The target is a 4-phosphopantetheinyl transferase from Glaciihabitans.

Target sequence: MARTLQPADRAEALAALSAHEQGRLDATPRHKQDDFLAGRLLLRRLVTELTGDADVEIVAKCPDCGGPHGQPTVPDSTVWLSLSHGVDAVVAAASLEGRVGVDVERLDQPEALEAIRSLTGEATTQRWTRVEAILKADGRGLRVDPSQVVIEGDTGWVRGEATRYALEERELAPGLRASLAAEF

Starting nanobody (VHH), numbered sequentially along the chain: QVQLQESGGGLVQAGDSLRLSCAASGRNIAAFNMGWFRQAPGKEREFVAGIEGIYGSTHYADFVKGRFTISRDNVKNTVYLQMNSLKPEDTAVYYCAAGPSWSEGFGPEDYEYWGQGTQVTVSS

Modelled complex:
């Protein structure tokens, strides 16, 4: 379902886009354009709140192939970012203290449950949002199979890696859950 | 680590239908944004249709105008493009692509794995 921005927020998001981001917006199907804009607006507002810098460049360079599908970053900054587009929601997270990943999902949708079961063997959206948040914080994209994610209590990690993530969860609305993974 | 193989292309007449298939191996496609792109001679590769992540949300380029339908079969690990009411301007090589489920874009650069392509030719 497409997200629609209020005119003032849309204008703010548009005014802040880099030339590269404008090109990405232009290539985006019309009904998805406001979702893209909302993501960039949230990321810029968070960076400004944490650092005080209002004019930041956000890039999403994949560390493996160089393409624009990597985790969002701010060049020359210590801020870590994550962004999730879910059904009816856009959620962002930022930290000055280490890697973060965020994922937002609608709970227990039939089609999603079937996909999650095929990926993990377990059919709960709640576990999936935690797995996805960890993978986003890890940042390696398609190279990490979801089955490699280990969760024990409120701690998660990718098998073979030393980095550990503290997990937090919030229900944003009935049936809409966000999971945060934060490096510690 | 993902391998994609397209099939189902061919020569058809305007107004005909054709169904493309993309068989995936190596990884479960439910973890990916899957897409179809096309490239006509002398033109850049352009987005046709996509199906996203675990929800299977579908998206189409504006020129599709309801003529094409993307779908997937998680059991067969296969993505389909049903193309109806074909026009000569649909003539192109059609590519299947897989990209990370968190990618925000629909350009070729937002997809990491690609098939070899299948030719679709629509005669008038």
């Amino acid at each position: 379902m497409a997200r629609t921005l209020q005119p003032a927020d849309r204008a703010e998001a548009l005014a802040a886009l880099s030339a590269h981001e404008q090109g990405r917006l232009d290539a985006t199907p019309r009904h998805k354009q406001d979702d893209f804009l909302a993501g960039r607006l949230l990321l810029r507002r968070l960076v400004t709140e944490l650092t005080g810098d209002a004019d930041v460049e956000i890039v999403a360079k994949c560390p493996d192939c160089g393409g624009p599908h990597g985790q969002p970053t701010v060049p020359d900054s210590t801020v870590w970012l994550s962004l999730s587009h879910g059904v009816d929601a856009v959620v962002a997270a930022a930290s000055l203290e280490g890697r973060v990943g965020v994922d937002v999902e609608r709970l227990d949708q039939p089609e999603a449950l079937e996909a999650i079961r095929s990926l993990t063997g377990e059919a709960t959206t709640q576990r999936w949002t935690r797995v996805e948040a960890i993978l986003k914080a890890d940042g390696r994209g398609l190279r990490v199979d979801p089955s490699q994610v280990v969760i024990e209590g409120d701690t998660g990690w990718v098998r073979g890696e030393a980095t550990r993530y503290a997990l937090e969860e919030r229900e944003l609305a009935p049936g809409l859950r966000a999971s945060l993974a934060a490096e510690f | 680590q993902v391998q994609l193989q397209e099939s189902g292309g061919g020569l058809v007449q305007a107004g005909d239908s054709l169904r493309l298939s993309c068989a995936a191996s190596g990884r479960n496609i439910a973890a990916f944004n899957m897409g179809w792109f096309r490239q006509a001679p002398g033109k850049e590769r352009e987005f046709v249709a996509g199906i996203e992540g675990i929800y299977g949300s579908t998206h189409y380029a504006d020129f599709v105008k309801g003529r094409f339908t993307i779908s997937r079969d998680n059991v067969k690990n296969t993505v389909y493009l049903q193309m109806n009411s074909l026009k000569p301007e649909d003539t192109a090589v059609y590519y299947c692509a897989a990209g990370p489920s968190w990618s925000e874009g629909f350009g070729p650069e937002d997809y990491e794995y690609w098939g070899q392509g299948t030719q679709v030719t629509v005669s008038s």

All structures and binding outcomes here are computed predictions, with no affinity measurements behind them.

## Variant 1: Position 111

Mutating Tyr111 to Trp in the binder's CDR3 is predicted to be tolerated, with no gain, so the starting sequence remains the working design. Both rings only graze target His69, which suggests that a larger aromatic has little extra surface to cover here.

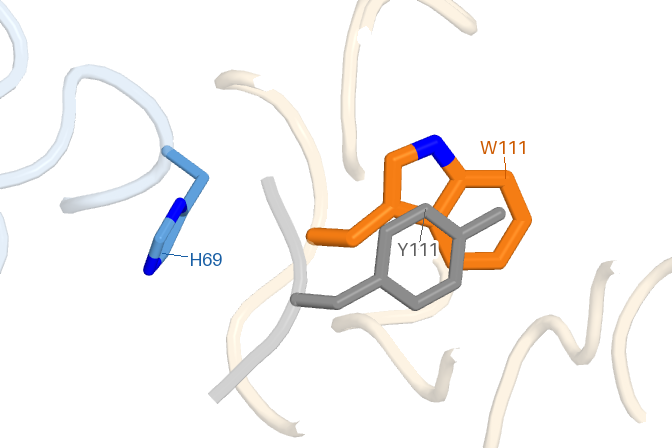
Tyr111 to Trp beside target His69, with the old side chain gray, the new one orange and target residues blue. The close-ups each come from a single predicted structure, whose polar contacts are dashed; the description keeps to bonds found in a majority of the models.

## Variant 2: Position 32

Phe32 to Glu, in CDR1, comes out level in the prediction and is not kept. The phenyl ring rests against target Leu142, whereas the glutamate hardly reaches it. Elsewhere, binder Arg27 loses a salt bridge to target Asp145 and binder Glu112 gains one to target Arg143. The ring's contact seems minor, or offset by these shifts.

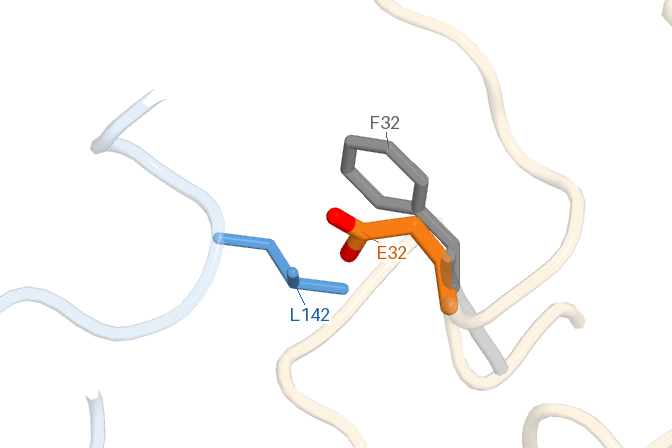
Phe32 to Glu, with target Leu142.

## Variant 3: Positions 101, 104, 106 and 109

Four CDR3 mutations, Ser101 to Lys, Glu104 to Tyr, Phe106 to Ser and Glu109 to Tyr, are together predicted to be damaging. The model cannot place this variant reliably, so we can only ask what the old residues provide.

Ser101 hydrogen-bonds to target Glu132. Glu104 lies against target Phe36, Leu83 and His85, hydrogen-bonding to the histidine and forming a salt bridge with target Arg40. Phe106 covers target Thr28, Pro29 and Lys32, while Glu109 sits against target Pro68. Losing a charge pair and an aromatic contact could be costly, but no single mutation can be blamed.

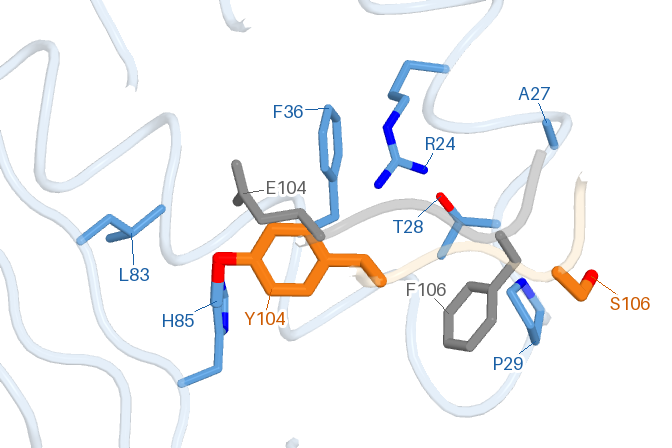
Glu104 to Tyr and Phe106 to Ser, with target Arg24, Thr28, Pro29, Phe36 and His85.

## Variant 4: Positions 54, 99, 104 and 109

With Ile54 to Asp in CDR2, plus Gly99 to Phe, Glu104 to Asp and Glu109 to Asp in CDR3, the binder is far less likely to bind, by the model. No dependable complex emerges.

Ile54 normally nestles among target Ala112, Ala115, Ile116 and Trp128, a nonpolar helical patch that should suit a carboxylate poorly. Gly99, which skims target Leu142, may lack room for a ring. Each shortened acid keeps its charge but loses reach.

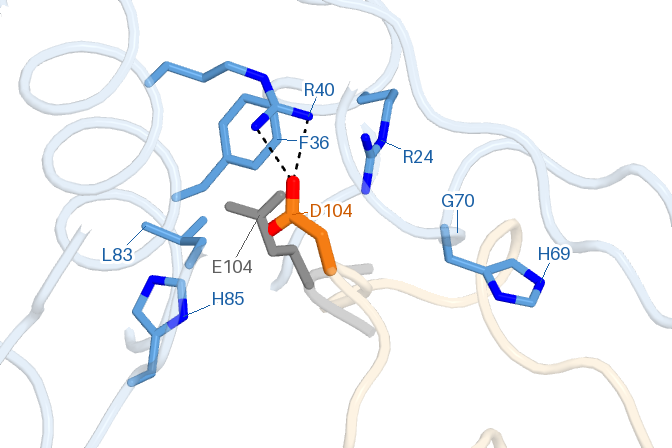
Glu104 to Asp, with target Arg24, Phe36, Arg40, Leu83 and His85.

## Variant 5: Position 110

Asp110 to Leu, in CDR3, is neither superior nor inferior by the score, and the working design stands. The aspartate forms a salt bridge with Arg24 on a target helix, and the leucine packs against that same residue. Arginine offers a hydrocarbon stem as well as a charge, so one kind of contact may substitute for the other.

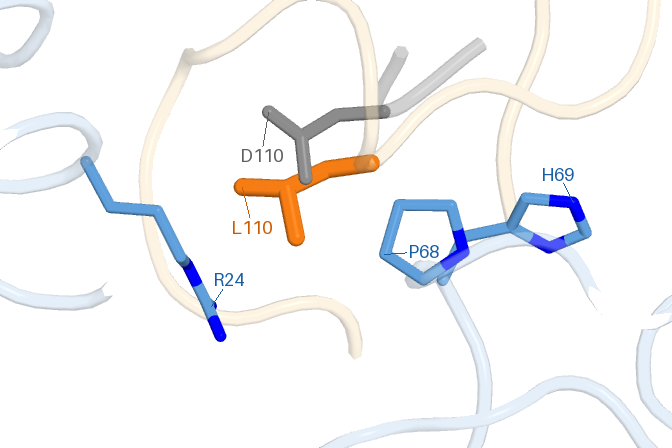
Asp110 to Leu, with target Arg24, Pro68 and His69.

## Variant 6: Position 28

The CDR1 mutation Asn28 to Leu is predicted to be tolerated, without improving on the working design. Asparagine hydrogen-bonds to the side chain and backbone of target Ser118 and touches target Leu119. Leucine gives up the hydrogen bonds but lies against both residues. Since water competes for polar groups, such bonds may be worth little more than the packing that replaces them.

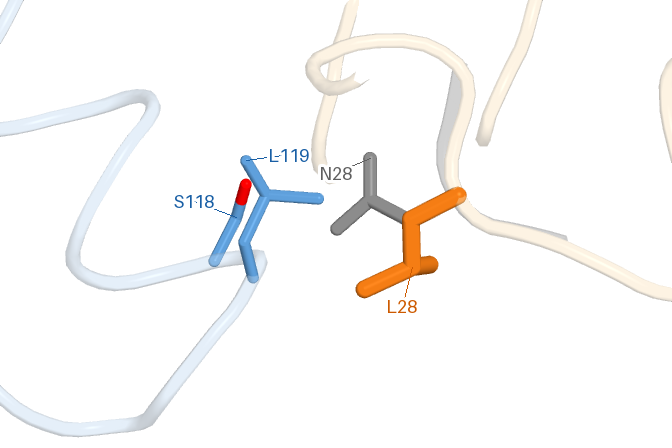
Asn28 to Leu, with target Ser118 and Leu119.

## Variant 7: Positions 27, 55, 105 and 106

Combining Arg27 to Pro in CDR1, Tyr55 to Lys in CDR2, and Gly105 to Thr and Phe106 to Arg in CDR3 comes out behind in the prediction.

Pro27 loses the arginine's links to target Leu142 and Asp145. Tyr55 hydrogen-bonds to target Glu105 and the Arg106 backbone, and also lies against target Gln109 and Ala112; lysine offers only a salt bridge to Glu105. The new threonine makes little contact. Of the target residues under Phe106, the new arginine retains only Thr28. Reduced aromatic packing is a plausible cause, although the mutations are not separated.

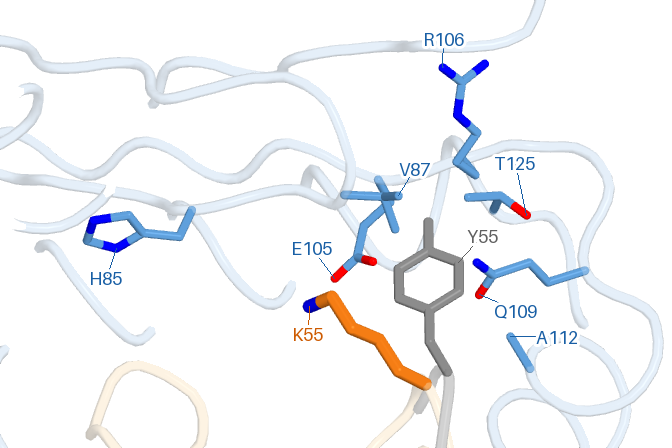
Tyr55 to Lys, with target Glu105, Arg106, Gln109 and Ala112.

## Variant 8: Positions 54, 55, 101 and 104

Ile54 to Arg, Tyr55 to Phe, Ser101 to Asp and Glu104 to Ile make a variant that is far inferior by the score. Its placement on the target is uncertain, so any explanation rests on the old contacts. Arginine would bring charge to the nonpolar patch, and phenylalanine lacks tyrosine's hydrogen-bonding hydroxyl. Aspartate could repel target Glu132, while isoleucine cannot pair with target Arg40.

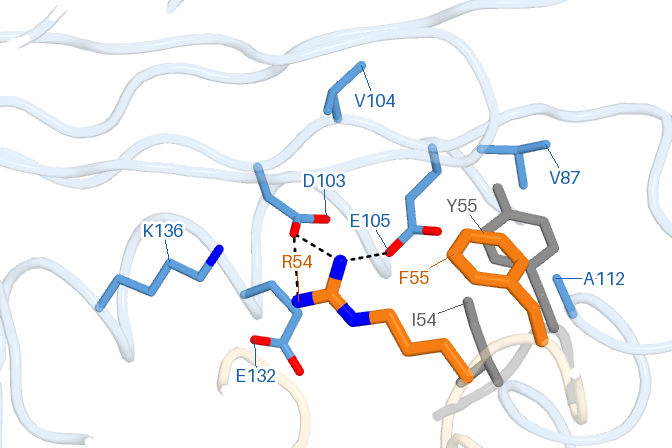
Ile54 to Arg and Tyr55 to Phe, with target Val87, Asp103, Glu105 and Ala112.

## Variant 9: Positions 31, 102, 105 and 109

The binder carrying Ala31 to Met in CDR1, with Trp102 to Arg, Gly105 to Asp and Glu109 to Ser in CDR3, is less likely to bind, by the model. The complex is too uncertain to inspect.

In the working design, Trp102 hydrogen-bonds to the backbone of target His69 and presses against target Lys136 and Gly141. Arginine there could meet repulsion from the lysine. Enlarging Ala31, beside target Leu119, or the flexible Gly105 could also disturb the fit.

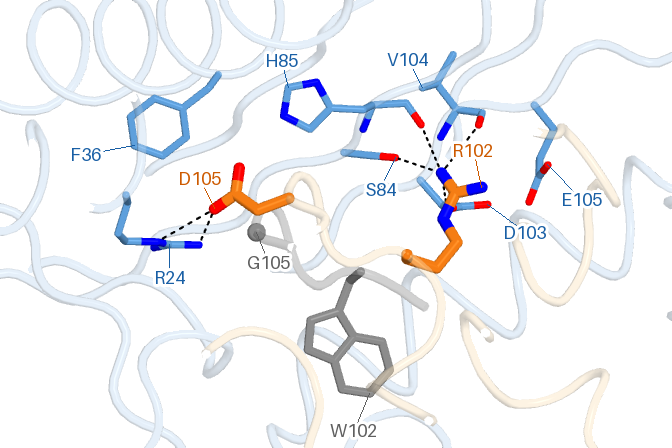
Trp102 to Arg and Gly105 to Asp, with target Arg24, Phe36, His85 and Asp103.

## Variant 10: Positions 55, 102, 104 and 106

Together, Tyr55 to Lys, Trp102 to Ala, Glu104 to Ile and Phe106 to Val come out far behind in the prediction. The model settles on no trustworthy arrangement. Three aromatic contacts and the acid facing target Arg40 are removed at once, which probably strips away too much of the interface.

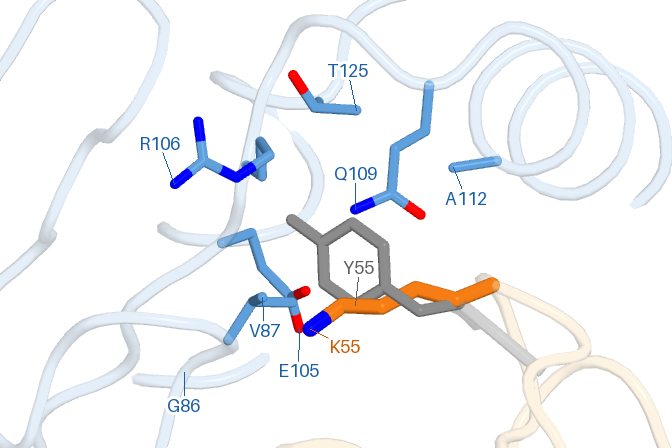
Tyr55 to Lys, with target Val87, Glu105, Arg106, Gln109 and Ala112.

## Variant 11: Positions 27, 54, 102 and 110

The set Arg27 to Lys, Ile54 to Phe, Trp102 to Ile and Asp110 to Asn is predicted to be severely damaging. Again the binder cannot be placed with confidence. Variant 5 suggests that the charge at position 110 is dispensable, and lysine preserves the charge at 27. Suspicion therefore falls on shape: phenylalanine may crowd the helical patch, and isoleucine lacks tryptophan's broad face and ring NH.

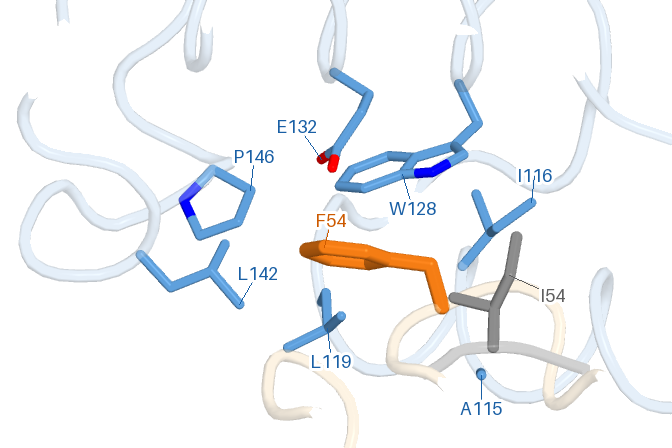
Ile54 to Phe, with target Ala115, Ile116, Leu119 and Trp128.

## Variant 12: Position 27

Arg27 to Gly comes out even in the prediction and is not carried forward. The salt bridge to target Asp145 and the hydrogen bond to the target's Leu142 backbone both vanish, and glycine makes no lasting contact. These interactions apparently add little, so their loss is an unlikely explanation for variant 7.

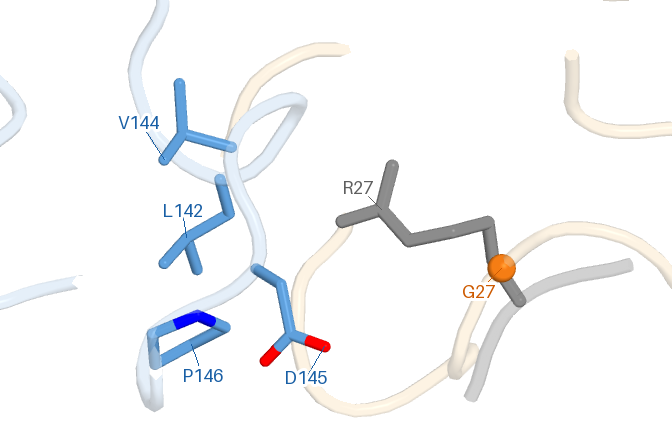
Arg27 to Gly, with target Leu142, Val144, Asp145 and Pro146.

## Variant 13: Position 107

Gly107 to Asp, in CDR3, is predicted to be advantageous and enters the working design. Glycine has no stable contact with the target, whereas aspartate lies against target Arg24. An acid beside this positive side chain is plausibly favorable, although no salt bridge is assigned to it in this model. The gain comes despite binder Trp102 and Glu104 losing their hydrogen bonds to target His69 and His85, respectively.

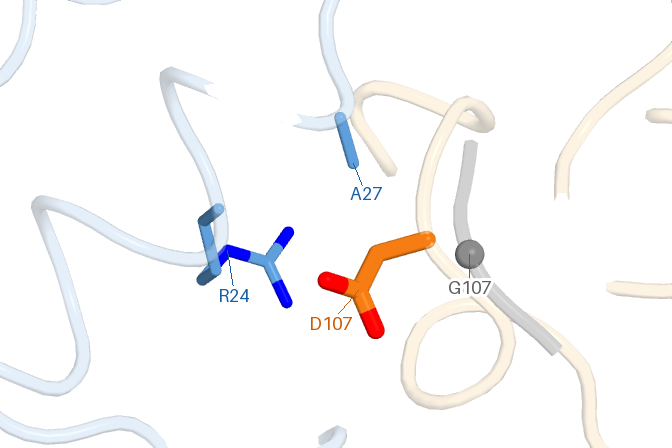
Gly107 to Asp, with target Arg24 and Ala27.

## Variant 14: Positions 59, 100, 103 and 110

His59 to Thr in CDR2, with Pro100 to Met, Ser103 to Ile and Asp110 to Glu in CDR3, is superior by the score. All four join Asp107 in the working design.

Thr59 gives up a hydrogen bond to target His31, keeps contact with target Lys32 and adds target Pro29. Met100 extends the proline's packing on target Leu142 to Arg143, while Ile103 only brushes target His69. Glu110 retains the salt bridge to target Arg24 and also packs against it. Binder Trp102 regains its hydrogen bond. Broader packing may explain the gain, but the credit belongs to the group.

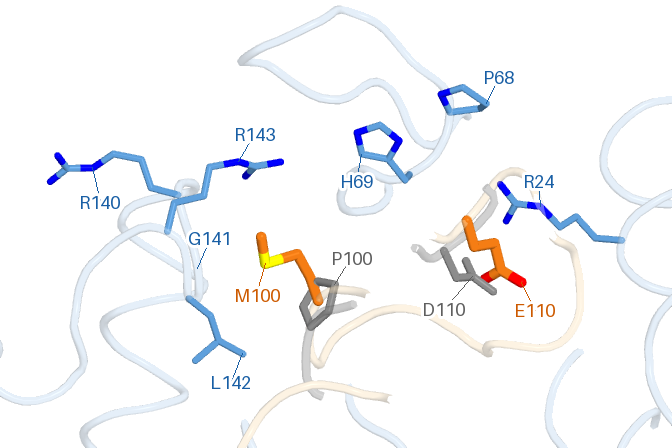
Pro100 to Met and Asp110 to Glu, with target Arg24, His69, Leu142 and Arg143.

## Variant 15: Position 102

With Trp102 to His alone, the design is much less likely to bind, by the model, and tryptophan stays. The indole hydrogen-bonds to the target's His69 backbone and fits among target Gly70, Gln71, Lys136, Arg140 and Gly141. Histidine loses that bond and makes only glancing contacts with target Leu83, Asp103, Glu132 and Lys136. The smaller ring seems unable to fill the site. This agrees with variants 9, 10 and 11, which also replace the tryptophan.

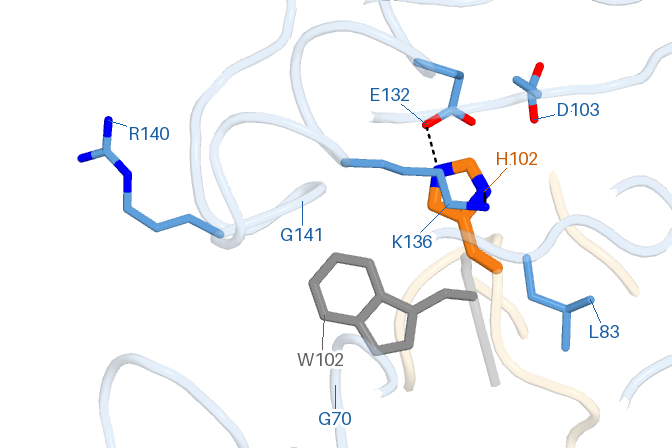
Trp102 to His, with target Gly70, Leu83, Asp103, Glu132, Lys136, Arg140 and Gly141.

## Variant 16: Position 110

Glu110 to Ser is predicted to be tolerated, with no advantage, so glutamate is retained. A hydrogen bond to target Arg24 replaces the salt bridge and packing. As with leucine in variant 5, the position appears to need some contact at most, and not a charge.

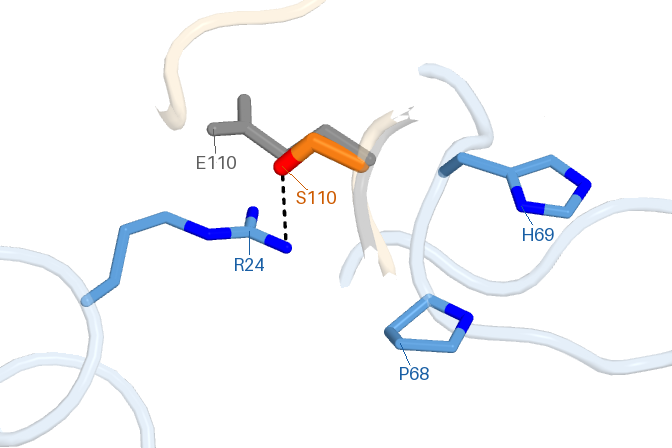
Glu110 to Ser, with target Arg24, Pro68 and His69.

## Variant 17: Position 57

Ser57 to Arg, in CDR2, comes out ahead in the prediction and is kept. Serine scarcely reaches target Val87. Arginine lies along target Gly86 and Val87 and forms a salt bridge with Glu105 on a target strand. Its length and charge seem to suit this spot, even though binder Glu52 now sits near that same acid. Binder Tyr55 also gains a hydrogen bond to target Asp103 and packing against target Trp128. Unlike the lysine in variant 7, this positive charge arrives without sacrificing the tyrosine.

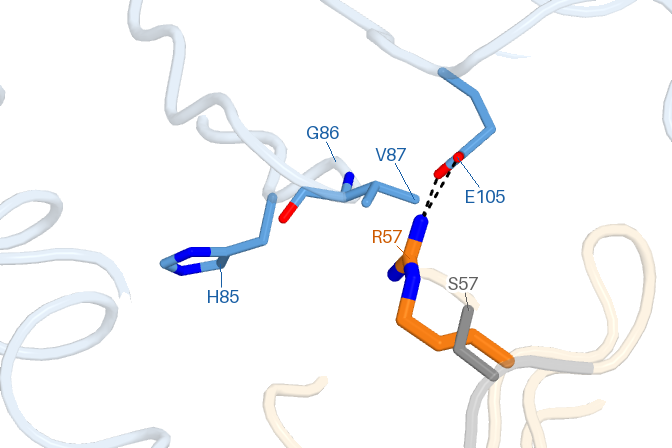
Ser57 to Arg, with target His85, Gly86, Val87 and Glu105.

## What the predictions favor

The best design overall carries Ser57 to Arg, His59 to Thr, Pro100 to Met, Ser103 to Ile, Gly107 to Asp and Asp110 to Glu. It comes out far ahead of the start in the prediction, with a confidently modelled interface.

Final sequence: QVQLQESGGGLVQAGDSLRLSCAASGRNIAAFNMGWFRQAPGKEREFVAGIEGIYGRTTYADFVKGRFTISRDNVKNTVYLQMNSLKPEDTAVYYCAAGMSWIEGFDPEEYEYWGQGTQVTVSS

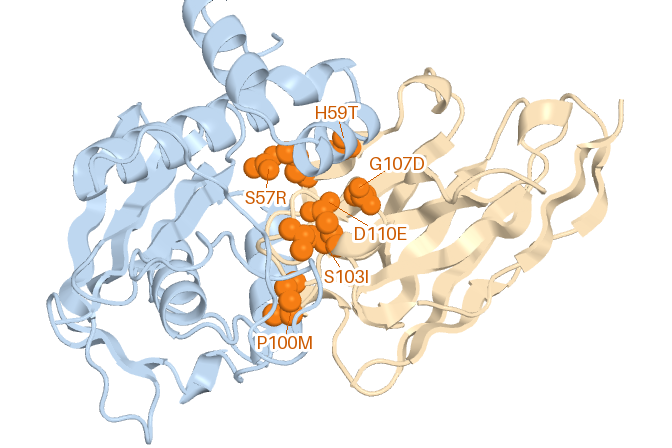
The whole final complex, with the target pale blue, the binder pale orange and side chains that differ from the start as orange spheres.

The predictions most clearly favor tryptophan at binder position 102, between the target's loops around His69 and Gly141. They also favor arginine at 57, facing target Glu105, and aspartate at 107, which in the final model joins binder Glu109 and Glu110 in salt bridges to target Arg24.

Evidence from grouped mutations is less certain. It supports keeping the binder's aliphatic Ile54 against target Ile116 and Trp128, its aromatic Tyr55 near target Asp103 and Glu105, and its aromatic Phe106 over target Pro29. It likewise supports the small, polar Ser101 at target Glu132 and the long acid Glu104 at target Arg40. Binder positions 27, 28, 32, 110 and 111 accept the single substitutions tried.

By the model, the main things to avoid are shrinking Trp102, putting charge into the nonpolar patch at binder position 54, and replacing several well-fitted side chains at once.